# Reading a minibinder interface on the ribonuclease P protein

A lone phenylalanine stands out in this site on the ribonuclease P protein component from Actinomycetota. Around it lies a mostly helical surface of leucines, prolines, alanines and arginines, which a 68-residue minibinder meets with its strands and loops.

Target sequence: MLAAPSRLRQSADFQQTVRQGVRAGRPHLVVHLLFRQVEEPARIGFTVGAQVGGSVTRHRVTRQLRALSQPLLRTLPAGTNVVVRALPNAATVGFQTLAAELPEALSSALRKAQR

Starting binder: MIIVRIYEIDDGDGVPMVPIEIEIPNGRRRIYIIIFRDEDEDGRERDFIVIFWIDDDGDIRVRIIVLN

The two are predicted to dock like this:
């Protein structure tokens, strides 16, 4: 069993980011972004729900988003929490489409959060 | 100046990321490169080179090159 305090904080951080963060959408995904104003590394989490497809399909979409997020984390200010949510139609397109949309959504969210 | 570091991520979804810095007239631009194997829109397995950078306006830019 993973440490419960670590899991609870991560869940609360996801909920806070979605509820209180800015939102930027693209045809196949949505980015939620929140500046926490803390001196901690940026974090990105993913939500790929059952509406996207079966478990194999959800794993493929999650793997694609995770791979894209690794270098994108290095572009974020410290204390930034991001949640990437796959829309129901995310599995109908390939990696190339998600790779174009995620940076655009993230840039839009960053601009909104910095206003 | 170009600074290249190659990292392998060994988790089945791993992609080597090579951060490259290039010198431009007003400073340096850091470029991140992912090499990623996945299926294209036709269901064929392809290798993708994905290049990220931050432009002068602070926006994240991307270019994708599909191999084979």
């Amino acid at each position: 069993m993973l440490a419960a305090p670590s899991r609870l904080r991560q869940s609360a951080d996801f909920q806070q980011t979605v509820r209180q963060g800015v939102r930027a959408g693209r045809p196949h995904l949505v980015v939620h972004l929140l500046f926490r104003q803390v001196e901690e590394p940026a974090r990105i989490g993913f939500t790929v729900g059952a509406q996207v497809g079966g478990s194999v399909t959800r794993h493929r979409v999650t793997r694609q988003l995770r791979a894209l997020s690794q270098p994108l984390l290095r572009t974020l200010p410290a204390g930034t929490n991001v949640v990437v949510r796959a829309l129901p139609n995310a599995a109908t397109v390939g990696f190339q489409t998600l790779a174009a949309e995620l940076p655009e959504a993230l840039s839009s969210a960053l601009r909104k959060a910095q206003r | 100046m170009i600074i290249v570091r190659i990292y392998e991520i060994d988790d089945g979804d791993g992609v080597p990321m090579v951060p490259i810095e290039i010198e431009i007239p007003n400073g340096r631009r850091r470029i991140y490169i992912i090499i990623f194997r996945d299926e294209d829109e036709d269901g064929r397995e392809r290798d993708f080179i994905v290049i990220f950078w931050i432009d002068d306006d602070g926006d994240i830019r991307v270019r994708i090159i599909v191999l084979n």

All structures and changes in binding described here come from computation, not measurement. Each variant is compared with the working design, the best so far, and substitutions always refer to the binder.

## The central strands and neighboring loops

The first variant combines p.Phe36Asp and p.Glu41Met. Phe36, on strand 3, rests against the target's Arg63, Gln64, Ala67 and Phe95, while loop residue Glu41 grazes its Gly94. The predicted effect on binding is a loss. No reliable bound arrangement emerges. Burying a carboxylate beside the target's Phe95 could be costly, although the two substitutions cannot be separated.

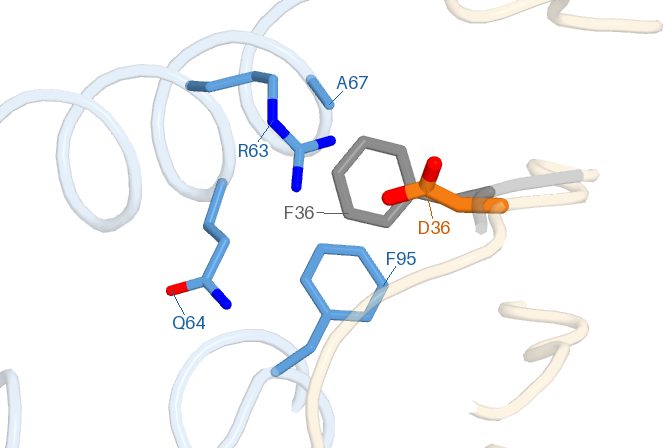
The p.Phe36Asp site, with the old side chain in gray, the new one in orange, and target Arg63, Gln64, Ala67 and Phe95 in blue. The close-ups each come from a single predicted structure, whose polar contacts are dashed; the discussion ignores those that don't recur across predictions.

Next, p.Val15Leu lengthens a loop residue that has no lasting target contact. The binder is predicted to rank alongside the working design. Leu15 reaches the target's Arg63, but this small contact apparently adds little.

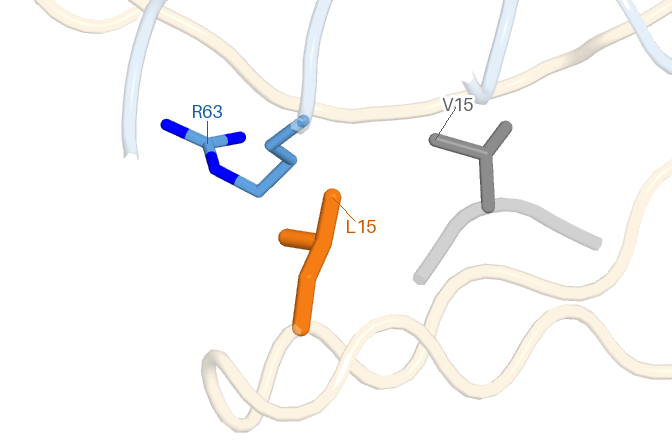
p.Val15Leu near target Arg63, with the old binder overlaid on the new pose.

The pair p.Phe36Ile and p.Ile54Thr replaces the ring beside the target's Phe95 and a strand 4 residue lying against its Thr75. We'd expect binding on par with the working design's. Ile36 keeps only Phe95, and Thr54 just brushes Thr75. Binder Arg37 loses its backbone hydrogen bond to target Arg63, while binder Glu39 gains a salt bridge to Arg60 and a backbone hydrogen bond to Phe95, which may compensate.

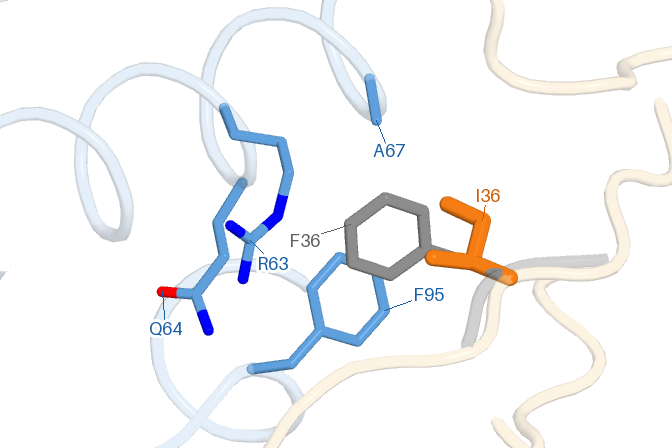
p.Phe36Ile with target Arg63, Gln64, Ala67 and Phe95.

## The sheet over the hydrophobic helix faces

In p.Ile34Val with p.Ile64Tyr, the first isoleucine, on strand 3, touches the target's Leu68 and Pro71, and the second, on strand 5, its Gln96 and Ala99. The computed call is a loss of binding. The binder cannot be placed with confidence. Valine may underfill one spot, or tyrosine may crowd the other.

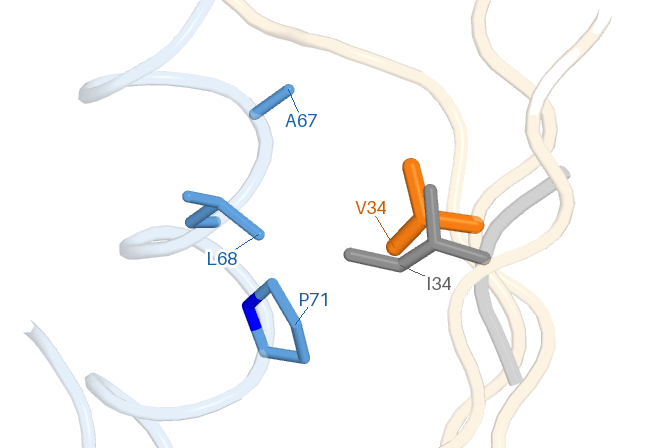
p.Ile34Val with target Ala67, Leu68 and Pro71.

Now consider p.Phe52Arg with p.Asp59Ile. Phe52, on strand 4, nestles among the target's Leu68, Pro71, Leu72 and Pro103, and Asp59, on strand 5, forms a salt bridge with its Arg111. The modelled binder ranks below the working design. Its position is uncertain, plausibly because a charge enters a nonpolar patch just as an ion pair disappears.

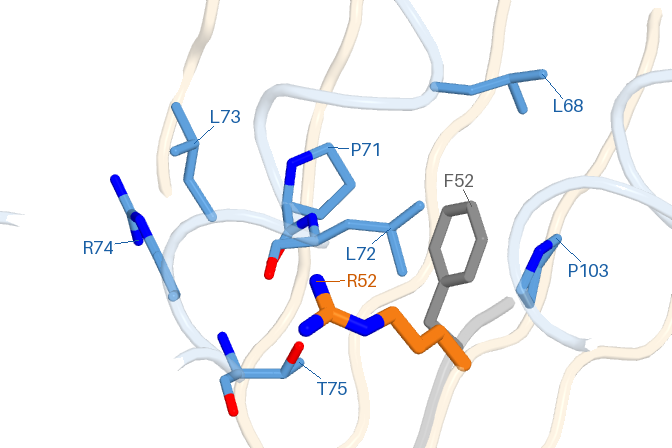
p.Phe52Arg overlaid on the earlier pose, near target Leu68, Pro71, Leu72 and Pro103.

Another variant carries p.Phe48Asp and p.Ile64Thr. Phe48, on strand 4, leans on the target's Phe95, near Ile64's contacts with Gln96 and Ala99. We'd expect weaker binding than the working design's. No convincing complex forms in the model. Both replacements are smaller and more polar, so they probably cover this surface poorly.

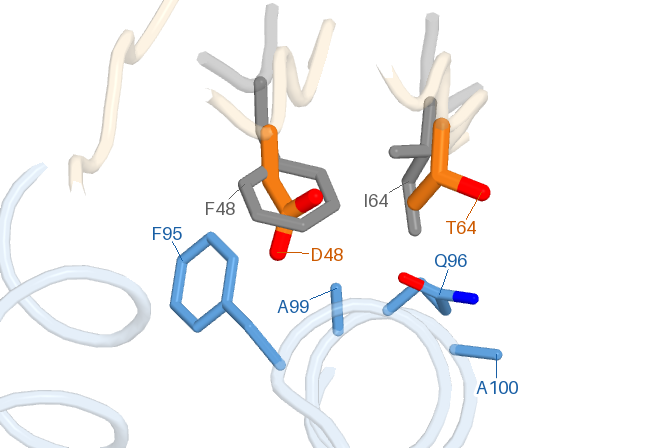
p.Ile64Thr and p.Phe48Asp with target Phe95, Gln96, Ala99 and Ala100.

The substitutions p.Asp13Leu and p.Val62Leu alter a loop residue skimming the target's His59 and Arg66, and a strand 5 residue seated on its Pro103. The prediction is a loss. Without a dependable pose, contacts cannot explain it, though room beside Pro103 may be limited.

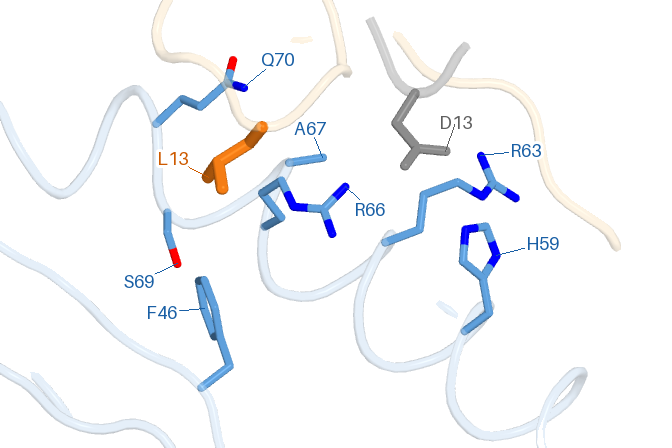
p.Asp13Leu overlaid on the earlier pose, near target His59, Arg63, Arg66 and Gln70.

## Around the target's Arg63 and out into the loops

Still on the starting sequence, p.Val15Arg changes the free loop valine, and p.Ile34Leu reshapes the residue over the target's Leu68 and Pro71. The binder is predicted to rank above the working design, and both substitutions are carried forward. Arg15 lies against target Arg63 despite their like charges, and Leu34 meets Ala67 and Pro71. Binder Met17 gains target Gln70, while Phe36 releases Arg63 and Gln64. Arginines can stack their flat ends, which may offset repulsion, but either substitution could be responsible.

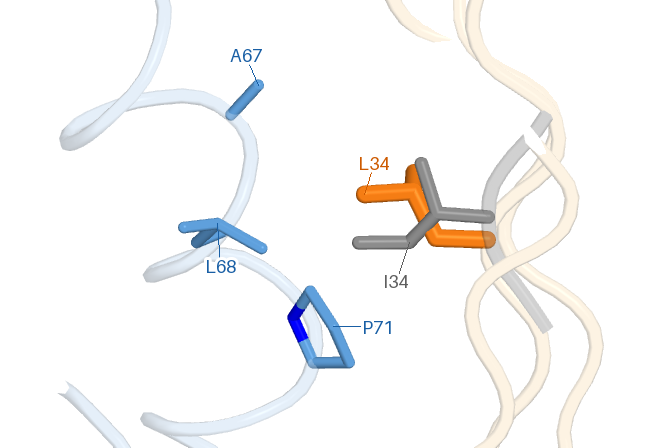
p.Ile34Leu with target Ala67, Leu68 and Pro71.

On its own, p.Phe36Trp enlarges a ring that now touches the target's Ala67 and Phe95. We'd expect stronger binding, so Trp36 joins the working design. It keeps both contacts and adds target Arg63, while binder Asp38 gains a hydrogen bond to Gln64 and contact with Phe95. The broader ring, the adjustment of its neighbors, or both may account for the gain.

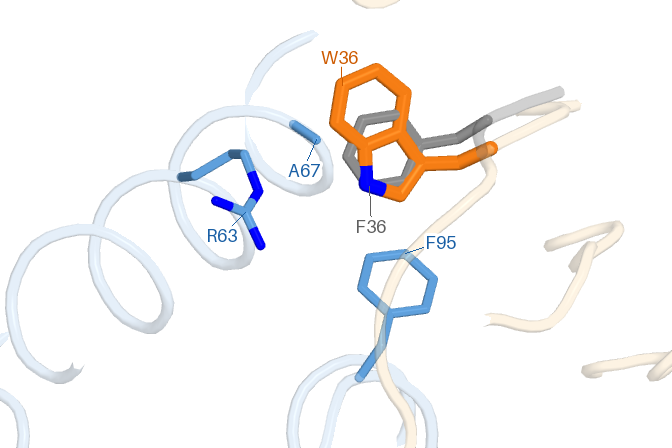
p.Phe36Trp with target Arg63, Ala67 and Phe95.

With p.Pro25Asp, we move to a loop proline that makes no consistent target contact. The computed call is no change. Asp25 also stays clear of the target, and a few contacts lost elsewhere, with its Arg63 and Ser107, seem to matter little.

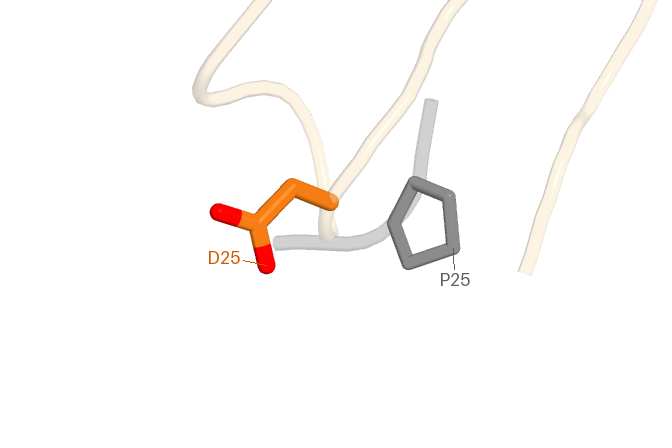
p.Pro25Asp, with no target residue near enough to draw.

The substitution p.Asp13Ser shortens a loop residue that now hydrogen-bonds to the target's His59. In the prediction, the binder stays level with the working design. Ser13 holds no steady contact, suggesting that this peripheral bond is dispensable.

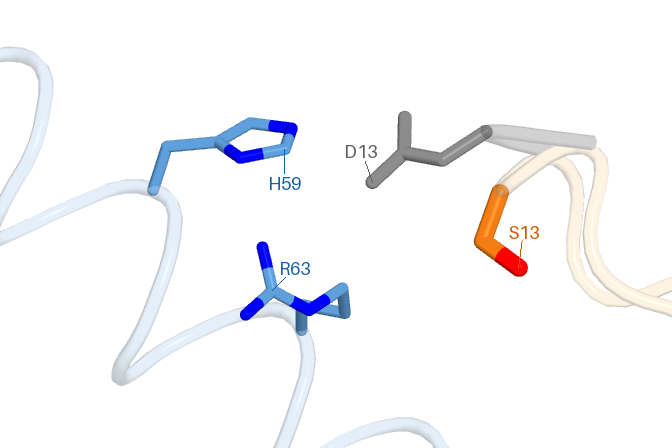
p.Asp13Ser with target His59 and Arg63.

## The end of strand 3 and the loop at position 15

One variant joins p.Arg15Leu to p.Glu41Lys, changing loop residues that touch the target's Arg63 and Val93, respectively. Binding is expected to be weaker than the working design's. Leu15 only skims target Ala67 and Gln70, and Lys41 hardly reaches the stretch from Thr92 to Gly94. Losing the arginine contact may hurt, as may bringing a lysine toward an arginine-rich target.

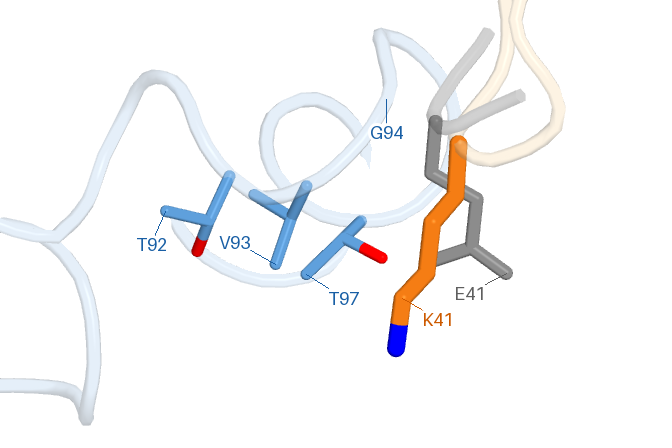
p.Glu41Lys with target Thr92, Val93, Gly94 and Thr97.

The same arginine changes in p.Arg15Ile with p.Glu39Asp. Glu39, on strand 3, makes a salt bridge to the target's Arg60 and backbone hydrogen bonds to its Gln64 and Phe95. The predicted result is a loss. Ile15 has no stable partner, and Asp39 retains only the Phe95 bond. New hydrogen bonds from binder Glu41 to the target backbone apparently cannot make up the difference.

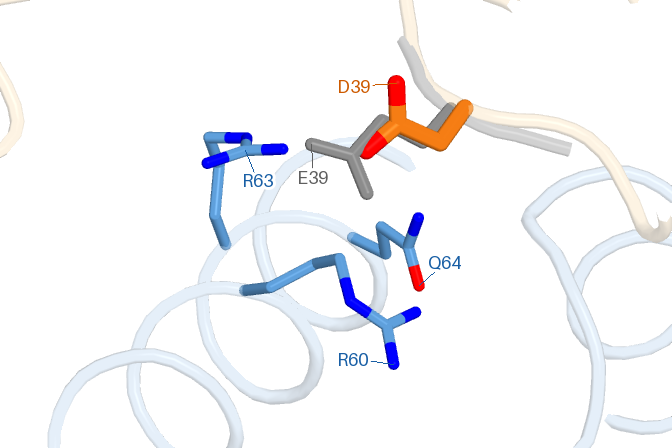
p.Glu39Asp with target Arg60, Arg63 and Gln64.

Next, p.Glu39Gln neutralizes that glutamate, while p.Phe52Leu removes the ring over the target's Pro71, Leu72 and Pro103. The modelled binder ranks alongside the working design. Gln39 still touches Arg60 and bonds to the Phe95 backbone, and Leu52 keeps all three partners. Neither the salt bridge nor an aromatic ring at position 52 appears essential.

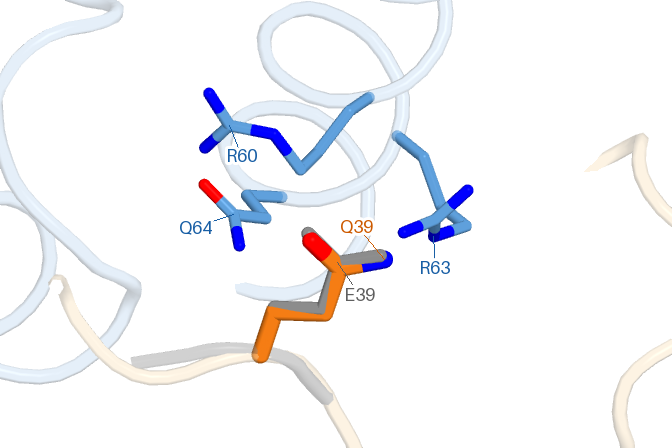
p.Glu39Gln with target Arg60, Arg63 and Gln64.

## Strand 2 and the face of the sheet

In p.Arg15Val with p.Ile22Phe, the arginine against target Arg63 changes along with a strand 2 residue outside the interface. We'd expect weaker binding. Neither new side chain engages the target, and binder Asp13 and Glu39 lose their bonds to His59 and Arg60. Removal of Arg15 is the common thread in three predicted losses, though it is never tested alone.

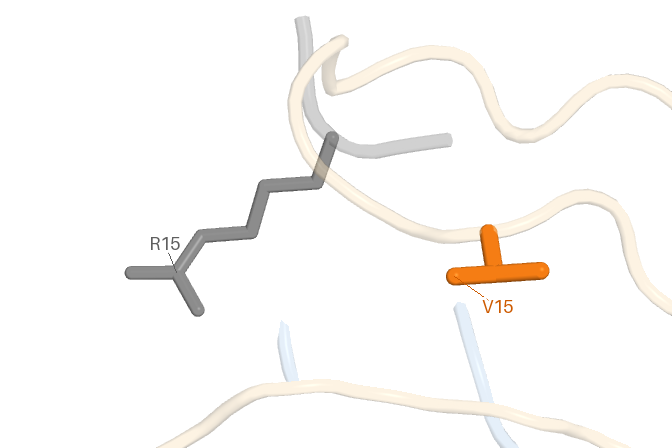
p.Arg15Val, with the old binder overlaid on the new pose and no target residue within drawing range.

Also on strand 2, p.Glu21Trp replaces a salt-bridge partner of the target's Arg74. The prediction is no change in binding. Trp21 finds no lasting contact. Exposed ion pairs compete with water, which may be why this one can be spared.

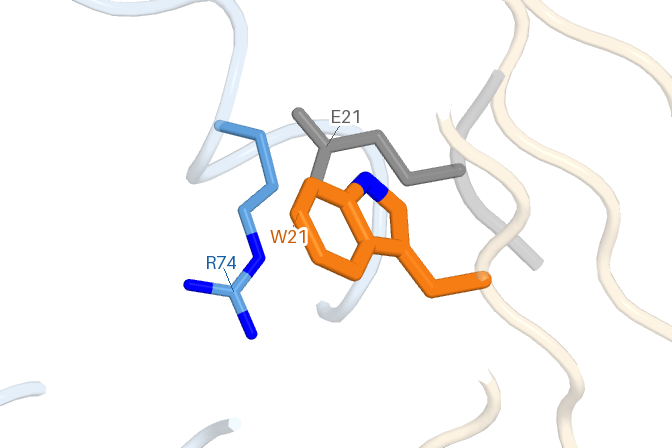
p.Glu21Trp with target Arg74.

The pair p.Val50Phe and p.Val62Phe enlarges a strand 4 valine touching the target's Phe95 and Ala99, and the strand 5 valine on its Pro103. The binder is computed to rank below the working design. Phe50 leaves Phe95 and lies on Leu68, Ala99 and Pro103, while Phe62 spreads over Ala100, Pro103 and Glu104. Reaching more of the target need not mean fitting it better, and the rings may keep the sheet from seating closely.

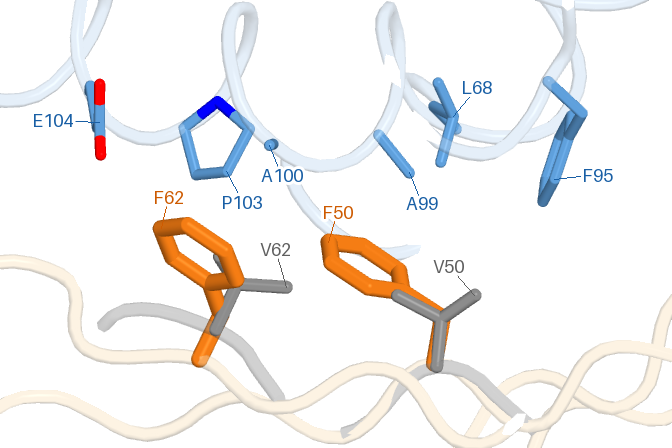
p.Val50Phe and p.Val62Phe with target Leu68, Phe95, Ala99, Ala100, Pro103 and Glu104.

In p.Pro19Leu with p.Trp36Thr, a strand 2 proline without steady contacts changes together with the tryptophan on the target's Arg63, Ala67 and Phe95. We'd expect far stronger binding than the working design's, and both substitutions are kept. Leu19 reaches target Pro71 and Arg74, Thr36 retains Phe95, and binder Asp11 gains contact with Ala67 and a salt bridge to Arg63. The salt bridge from Glu21 to Arg74 is lost. Replacing proline may regularize the strand while extending the nonpolar surface, and the smaller threonine may let Asp11 approach, but their shares are unknown.

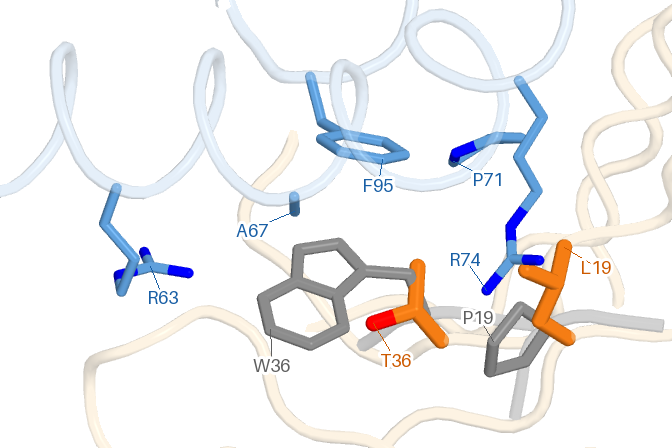
p.Trp36Thr and p.Pro19Leu with target Arg63, Ala67, Pro71, Arg74 and Phe95.

## The whole interface

The best design carries p.Val15Arg, p.Pro19Leu, p.Ile34Leu and p.Phe36Thr relative to the start. It is predicted to bind far better, with a confidently modelled interface.

Final binder: MIIVRIYEIDDGDGRPMVLIEIEIPNGRRRIYILITRDEDEDGRERDFIVIFWIDDDGDIRVRIIVLN

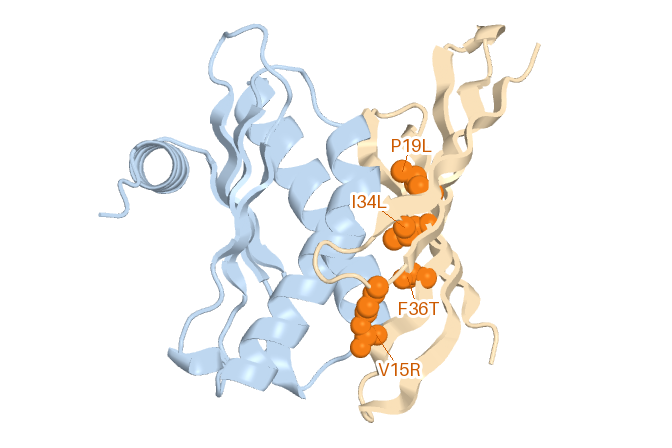
The final complex, with the target in pale blue, the binder in pale orange, and side chains that differ from the start as orange spheres.

The predictions favor a closely fitted hydrophobic sheet. Binder Leu19, Tyr32, Leu34 and Phe52 surround the target's Pro71, with leucine also acceptable at 52. Phe48 and Val50 cover its Phe95, and Ile60, Val62 and Ile64 follow the helix from Gln96 to Ser107. Position 36 accepts uncharged side chains of quite different sizes that keep contact with Phe95, and the best design pairs threonine there with Leu19.

At the polar rim, the favored arrangement places binder Asp11, Asp38 and Arg15 around the target's Arg63, Asp59 against its Arg111, and the backbone of residue 39 against that of Phe95. The charges at binder positions 13, 21 and 39 each appear optional.

The cautions come from paired substitutions and are therefore tentative. The predictions argue against charges at 36, 48 or 52, extra bulk at 50 and 62, tyrosine or threonine at 64, and trading Arg15 for an aliphatic residue.